Side-chain preferences of a minibinder against UbiE

A methionine on a helix of the bacterial ubiquinone/menaquinone biosynthesis C-methyltransferase UbiE marked the site studied here, with side chains from two helices of a 78-residue minibinder gathered around it. All structures and outcomes were computed, and none was confirmed by experiment.

Target sequence: MLKSNSNYSKLQPMYPLLIQQFVDDYNLSKGIAVDIGVGPGWLGMEMAKITDMKIIFLDISQESLDMAKKNVEALDVDNEVDFVQADVQAIPMEDNFADFIMSRGSIWFWKEPEKGLQEIYRILKPGGVAIVGGGLGRYLPASMRARLQEALKQGLIQRNEKRPDLEAFKGIVEKAALPNYQILTDGEGGGGRWVEIRK

Starting binder: MEIEQIIANNEEPLRLIGESAKEAIKLMKEFAETKGSEDDEEKVIKIILAWRVVYLRLQPFYVMAKADLETYLESLRQ

In silico complex, binder last:
Amino acid sequence: MLKSNSNYSKLQPMYPLLIQQFVDDYNLSKGIAVDIGVGPGWLGMEMAKITDMKIIFLDISQESLDMAKKNVEALDVDNEVDFVQADVQAIPMEDNFADFIMSRGSIWFWKEPEKGLQEIYRILKPGGVAIVGGGLGRYLPASMRARLQEALKQGLIQRNEKRPDLEAFKGIVEKAALPNYQILTDGEGGGGRWVEIRK
Amino acid sequence: MEIEQIIANNEEPLRLIGESAKEAIKLMKEFAETKGSEDDEEKVIKIILAWRVVYLRLQPFYVMAKADLETYLESLRQ
């Protein structure tokens, strides 16, 4: 079940800690997990290392999925995996499909984020949980989060990019009219903004 | 960065590492009181994952402390 990964020093420590937080918070072990907006696939890969979940990597970019597939194959895990090219605003899965859904750093690029959130709710199973947004996670000590957030902020400034603050994020989520959600941050010291969706 | 700030940067992470270890030990003690049930495997896996948090917090602690001290060392060589 638990799998060694000699590349931890090459990955930012937040990805393994964030997935550990999700596994602990939501008692994840088996079932179907969907990773939305996957980029190179780091979150889904970390989930595969410490659970028996089937991981579905979903992204609108085939280039991202090709990279994720290459990275997952190199990881040599025995989890069932699938790669799905799709727009989150029209997920090609049945109602009540997934036990867990995660998306980090993707919602900022969705054309109509409320539709994406509604699709996430649709494909969640009863009793399922989704966590969508962005942040470094509460398992990373607050002083370390602050230093990494400052470095990430400088990168955004150099690229002339902006992300919504907590209040703007709340506004985005409210448009989705979800039946059961809460807004979360990364705890003491602040940072992060996530919507936790339960069905 | 001054050496005093480097020292201060280590305090919270060290405390949280210690808290993680205490949590892992707490789970072990709870398991010892409840072992012999059909969910023993699940409980032991949770203990292993709790110790994994200790390990995962140590890595950035070392990396950042080392980076700060290397920067400090370079300032002495200027």
């Amino acid at each position: 079940m638990l799998k060694s990964n000699s590349n931890y020093s090459k990955l930012q420590p937040m990805y393994p800690l964030l997935i550990q937080q999700f596994v602990d918070d939501y008692n994840l072990s088996k079932g179907i997990a969907v990773d939305i907006g996957v980029g190179p696939g780091w979150l889904g890969m970390e989930m595969a290392k410490i659970t028996d979940m089937k991981i579905i990597f979903l992204d609108i970019s085939q280039e991202s999925l090709d990279m994720a597939k290459k990275n997952v194959e190199a990881l040599d895990v025995d989890n069932e995996v699938d790669f799905v090219q799709a727009d989150v605003q029209a997920i090609p899965m049945e109602d009540n499909f997934a036990d867990f859904i995660m998306s980090r750093g993707s919602i900022w690029f969705w054309k109509e984020p409320e539709k994406g959130l509604q699709e996430i709710y649709r494909i969640l199973k009863p009793g399922g949980v989704a966590i969508v947004g962005g942040g470094l996670g509460r398992y990373l000590p607050a002083s370390m989060r602050a230093r990494l957030q400052e470095a990430l902020k400088q990168g955004l400034i150099q690229r002339n990019e902006k992300r919504p603050d907590l209040e703007a994020f709340k506004g985005i989520v409210e448009k989705a009219a979800l039946p059961n959600y809460q807004i979360l941050t990364d705890g003491e010291g602040g940072g992060g903004r996530w919507v936790e969706i339960r069905k | 960065m001054e050496i005093e700030q480097i020292i201060a940067n280590n305090e919270e992470p060290l405390r949280l590492i210690g808290e993680s270890a205490k949590e892992a030990i707490k789970l072990m003690k709870e398991f010892a009181e409840t072992k012999g049930s059909e969910d023993d495997e699940e409980k032991v896996i949770k203990i292993i994952l709790a110790w994994r948090v200790v390990y995962l917090r140590l890595q950035p602690f070392y990396v950042m402390a080392k980076a700060d001290l290397e920067t400090y060392l370079e300032s002495l060589r200027q």

That methionine, target M144, lay against binder P13 on the first helix and P60, F61 and M64 on the second. Each design was compared with the baseline, the best binder up to that point. Mutations always refer to the binder.

1. With M1→E and I48→W, predicted binding was about unchanged, and the baseline was kept. Binder M1 had only grazed target R147, and neither E1 nor either residue at position 48 made a lasting contact. Binder N9 gained contacts with target S143 and R147, to no evident benefit.

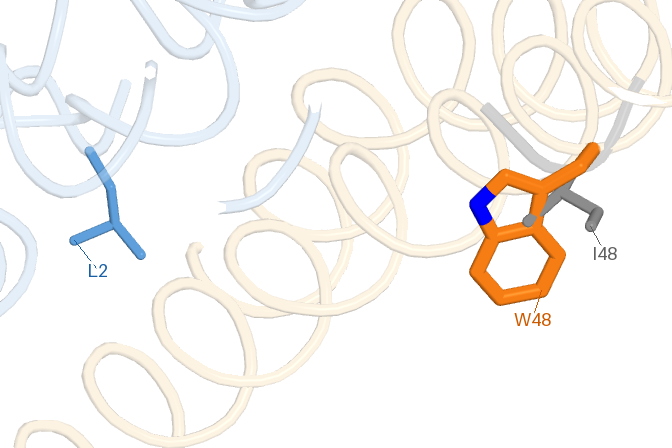
I48→W is shown with target L2, with the old side chain gray, the new one orange and the target blue. Throughout, dashed lines are the polar contacts of just the one model drawn; some don't hold up in repeat predictions, and the text doesn't count them.

2. Against the baseline, M1→Q with D68→E likely lost heavily on binding. Binder D68 had formed a salt bridge with target R147. Glutamate keeps the charge but adds a carbon, which may have misaligned the pair, although the complex could not be modelled reliably and neither mutation was tested alone.

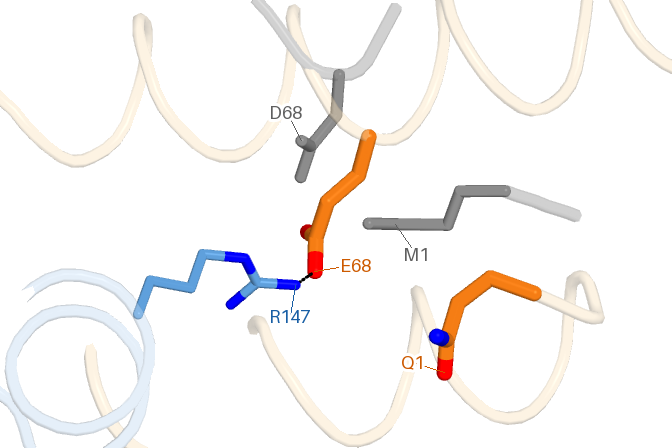
D68→E and M1→Q are shown with target R147.

3. For E12→N with E42→D, the predicted change in binding was a decrease. Binder E12 had hydrogen-bonded to target S143 and the backbone of A142 and S143, whereas E42 had no regular partner. A shorter, neutral asparagine might have served less well there, but the new pose was too uncertain to tell.

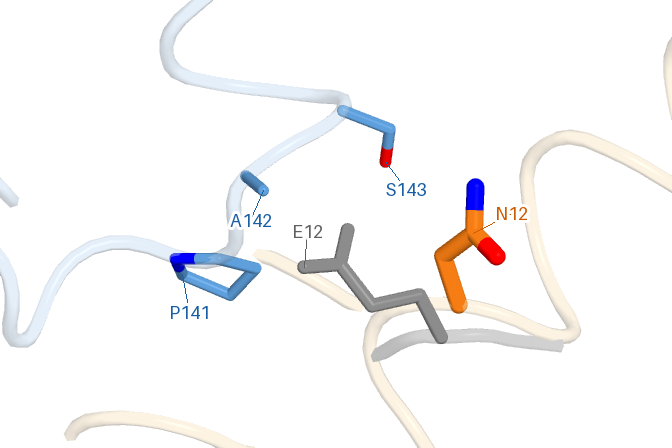
E12→N is shown with target P141, A142 and S143.

4. When P13→Q and L16→F were introduced, predicted binding declined. Both original residues had rested on target P141, and binder P13 also on target M144. The larger replacements may have crowded this patch, though no dependable structure emerged to confirm it.

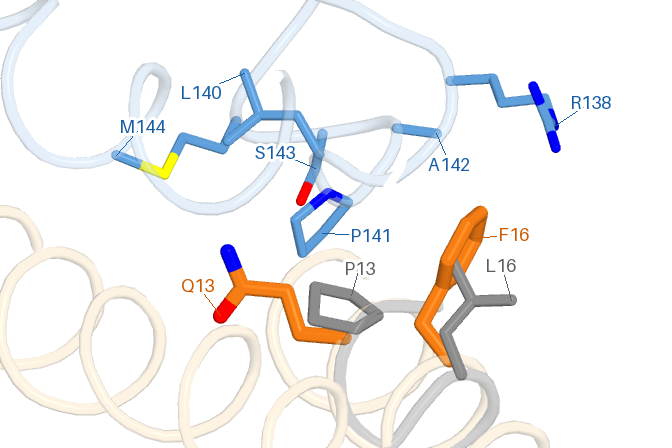
P13→Q and L16→F are shown with target R138 and L140 through M144.

5. The design carrying K46→E and F61→M was predicted to bind more loosely than the baseline. Binder K46 had made no stable contact, while F61 had lain against target M144. Losing a favourable pairing of aromatic ring and methionine was a plausible cause, but the binder's placement was unresolved.

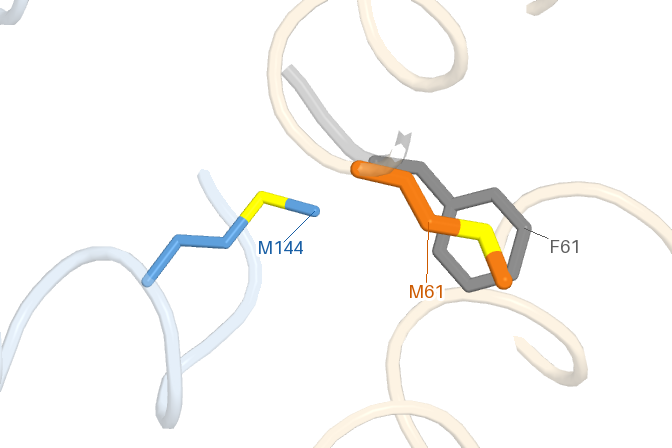
F61→M is shown with target M144.

6. Under P13→Y and E42→L, the modelled interaction was strongly disfavoured. Of the two positions, only 13 had engaged the target, at P141 and M144. Tyrosine may have been too bulky to replace the compact proline, an inference made without a trustworthy pose.

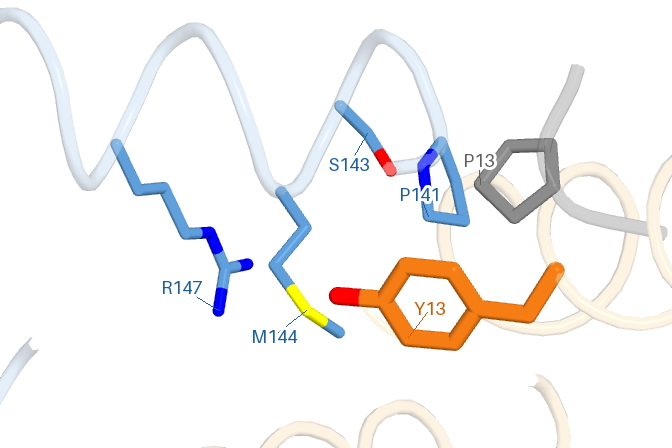
P13→Y is shown with target P141, S143, M144 and R147.

7. Against the baseline, P13→D with R57→Q likely won on binding by a wide margin, and both were carried forward. Binder D13 still met target M144, while adding a hydrogen bond to S143 and a salt bridge with R147. Binder Q57 kept the hydrogen bond to the backbone of target Y139 and now packed against L17 and P141. The pose shifted, and binder E12 lost its hold on target P141 and A142. A short acid appeared well suited to the neighbouring hydroxyl and positive charge, but the credit could not be divided between the mutations.

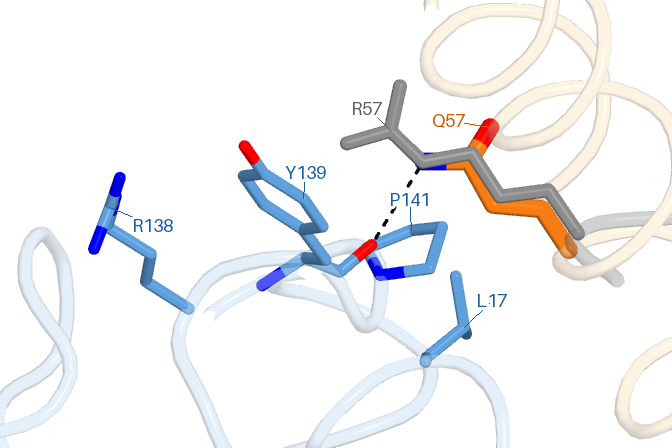
R57→Q is shown with target L17, R138, Y139 and P141.

8. For E12→T with M64→R, the computed change in binding was a large decrease. Binder position 12 only brushed the target before and after. Binder M64 had packed against target M144 and R147, whereas R64 met S143 in a shifted pose that cost binder D13 its salt bridge. Repulsion between the new arginine and target R147 may have been responsible.

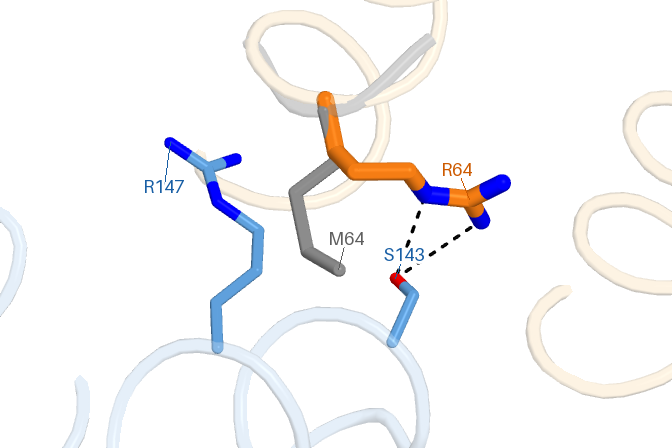
M64→R is shown with target S143 and R147, with the old binder laid onto the new pose.

9. When R52→A and M64→L entered the baseline, predicted binding declined. Binder R52 had hydrogen-bonded to target Q20 and packed against Q20 and I50, but alanine scarcely reached Q20. The backbone bond from binder L49 to target Q20 also disappeared. Binder L64 kept target M144 and exchanged R147 for K10 and L148, so the truncation at 52 seemed the likelier cause.

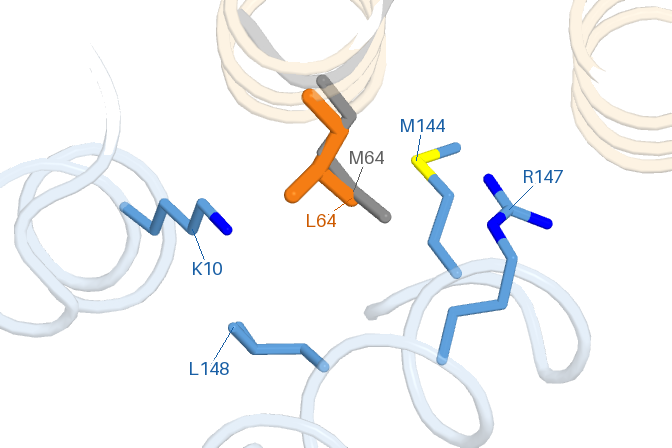
M64→L is shown with target K10, M144, R147 and L148.

10. The design with L56→F and P60→R was predicted to be a far looser binder. Each new residue kept its predecessor's target partners: P16 and L17 for position 56, and P13, L140 and M144 for position 60. The pose moved, however, and contacts with target Q20 and S143 were lost. Extra bulk, or a charge on this nonpolar surface, may have displaced the binder.

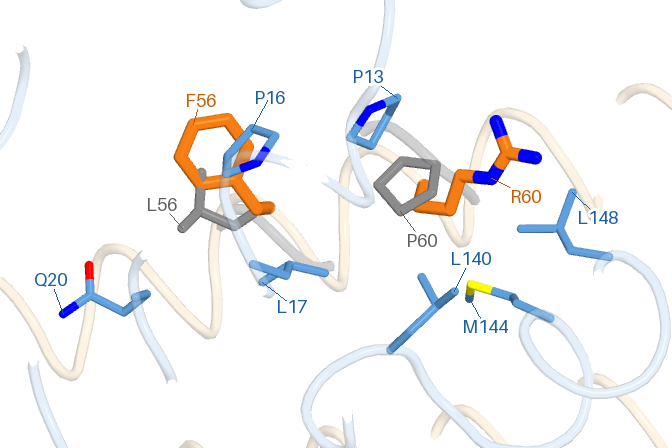
L56→F and P60→R are shown with target residues including P13, P16, L17, L140 and M144.

11. Under R52→E and P60→F, the predicted interaction was strongly disfavoured. Binder E52 gave up the arginine's contacts with target Q20 and I50, and may have been repelled by target E46. Binder F60 reached further, adding target M14 and L148, yet this wider contact did not rescue the design.

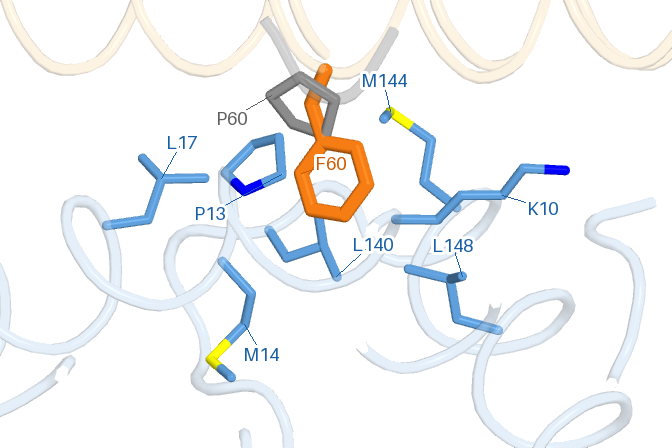
P60→F is shown with target residues including P13, M14, L140, M144 and L148.

12. Against the baseline, N9→Q with V53→H likely lost a great deal of binding. Binder position 9 still met target R147, and position 53 still met Y139, so their direct contacts did not explain the result. Losses elsewhere, at target Q20 and M144, suggested that the second helix sat less well with polar histidine in place of valine.

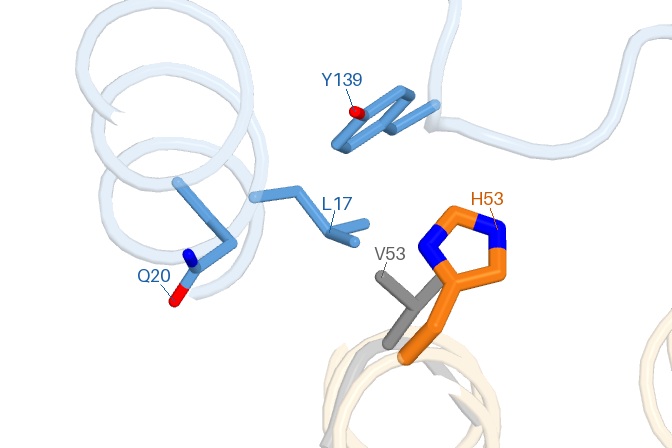
V53→H is shown with target L17, Q20 and Y139.

13. For R52→Y with A67→I, computed binding decreased. Binder Y52 lay against target Q20 but lacked the arginine's hydrogen bond and its contact with I50. Binder I67 met target K10 more fully than alanine had, apparently without compensating.

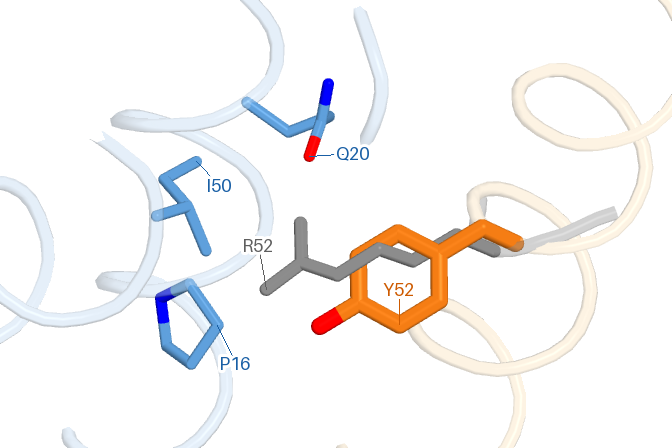
R52→Y is shown with target P16, Q20 and I50.

14. When E12→N and V53→E were introduced, predicted binding fell sharply. Binder E12 had only skimmed target S143, while V53 had packed against Y139. Burying a carboxylate beside that ring could have been costly, but the model offered no reliable arrangement to inspect.

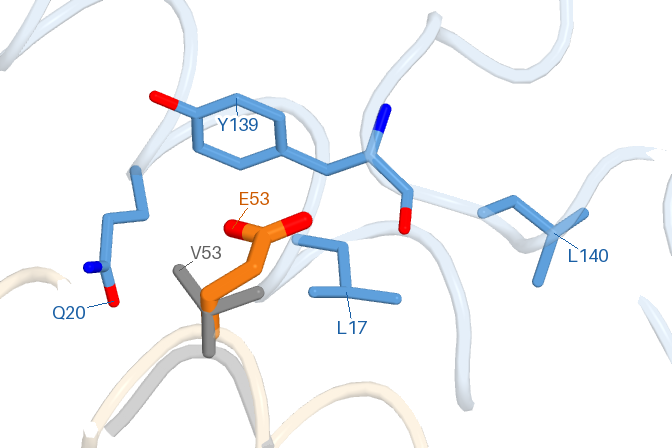
V53→E is shown laid onto the earlier design's pose, with target L17, Q20, Y139 and L140.

15. The design with L49→N and P60→A was predicted to bind more tightly and became the baseline. Binder L49 had bonded to target Q20 through its backbone, whereas N49 packed against Q20 and hydrogen-bonded to D24. Binder A60 retained only target P13 of the proline's partners, and binder D68 gained a salt bridge with target K10. An amide may have suited this polar edge, and alanine may have eased the helix, though their effects were not separated.

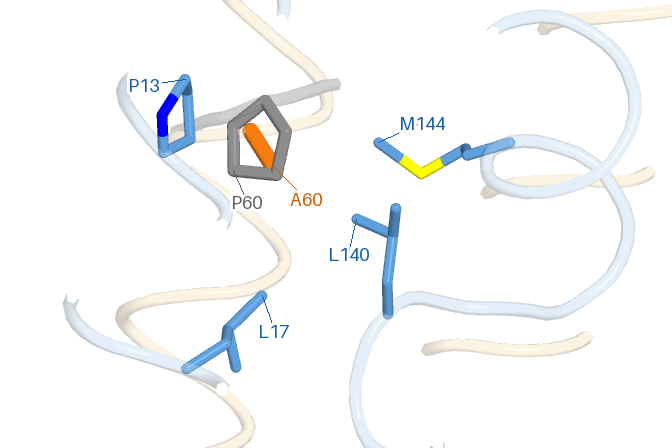
P60→A is shown with target P13, L17, L140 and M144.

The best design overall combined P13→D, L49→N, R57→Q and P60→A. It had a confidently modelled interface and was predicted to bind far better than the start.

Final binder: MEIEQIIANNEEDLRLIGESAKEAIKLMKEFAETKGSEDDEEKVIKIINAWRVVYLQLQAFYVMAKADLETYLESLRQ

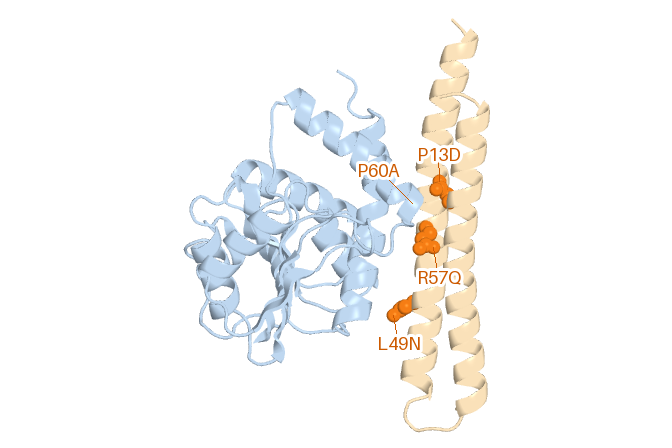
The final complex is shown with the target pale blue, the binder pale orange and side chains differing from the start as orange spheres.

On the binder's first helix, the predictions favoured a short acid at 13, facing target S143 and R147, with binder L16 packed nearby. On the second, they favoured amides at 49 and 57, facing target D24 and the Y139 backbone respectively, arginine at 52 for target Q20 and I50, and compact nonpolar residues at 53 and 60. Binder L56 covered target P16 and L17, binder F61 and M64 covered target M144, and binder D68 paired with target K10.

The predictions disfavoured designs with large residues at 13 or 60, polar or charged residues at 53, arginine at 64, or any tested replacement of R52. Because mutations came in pairs, each of these preferences remained an inference.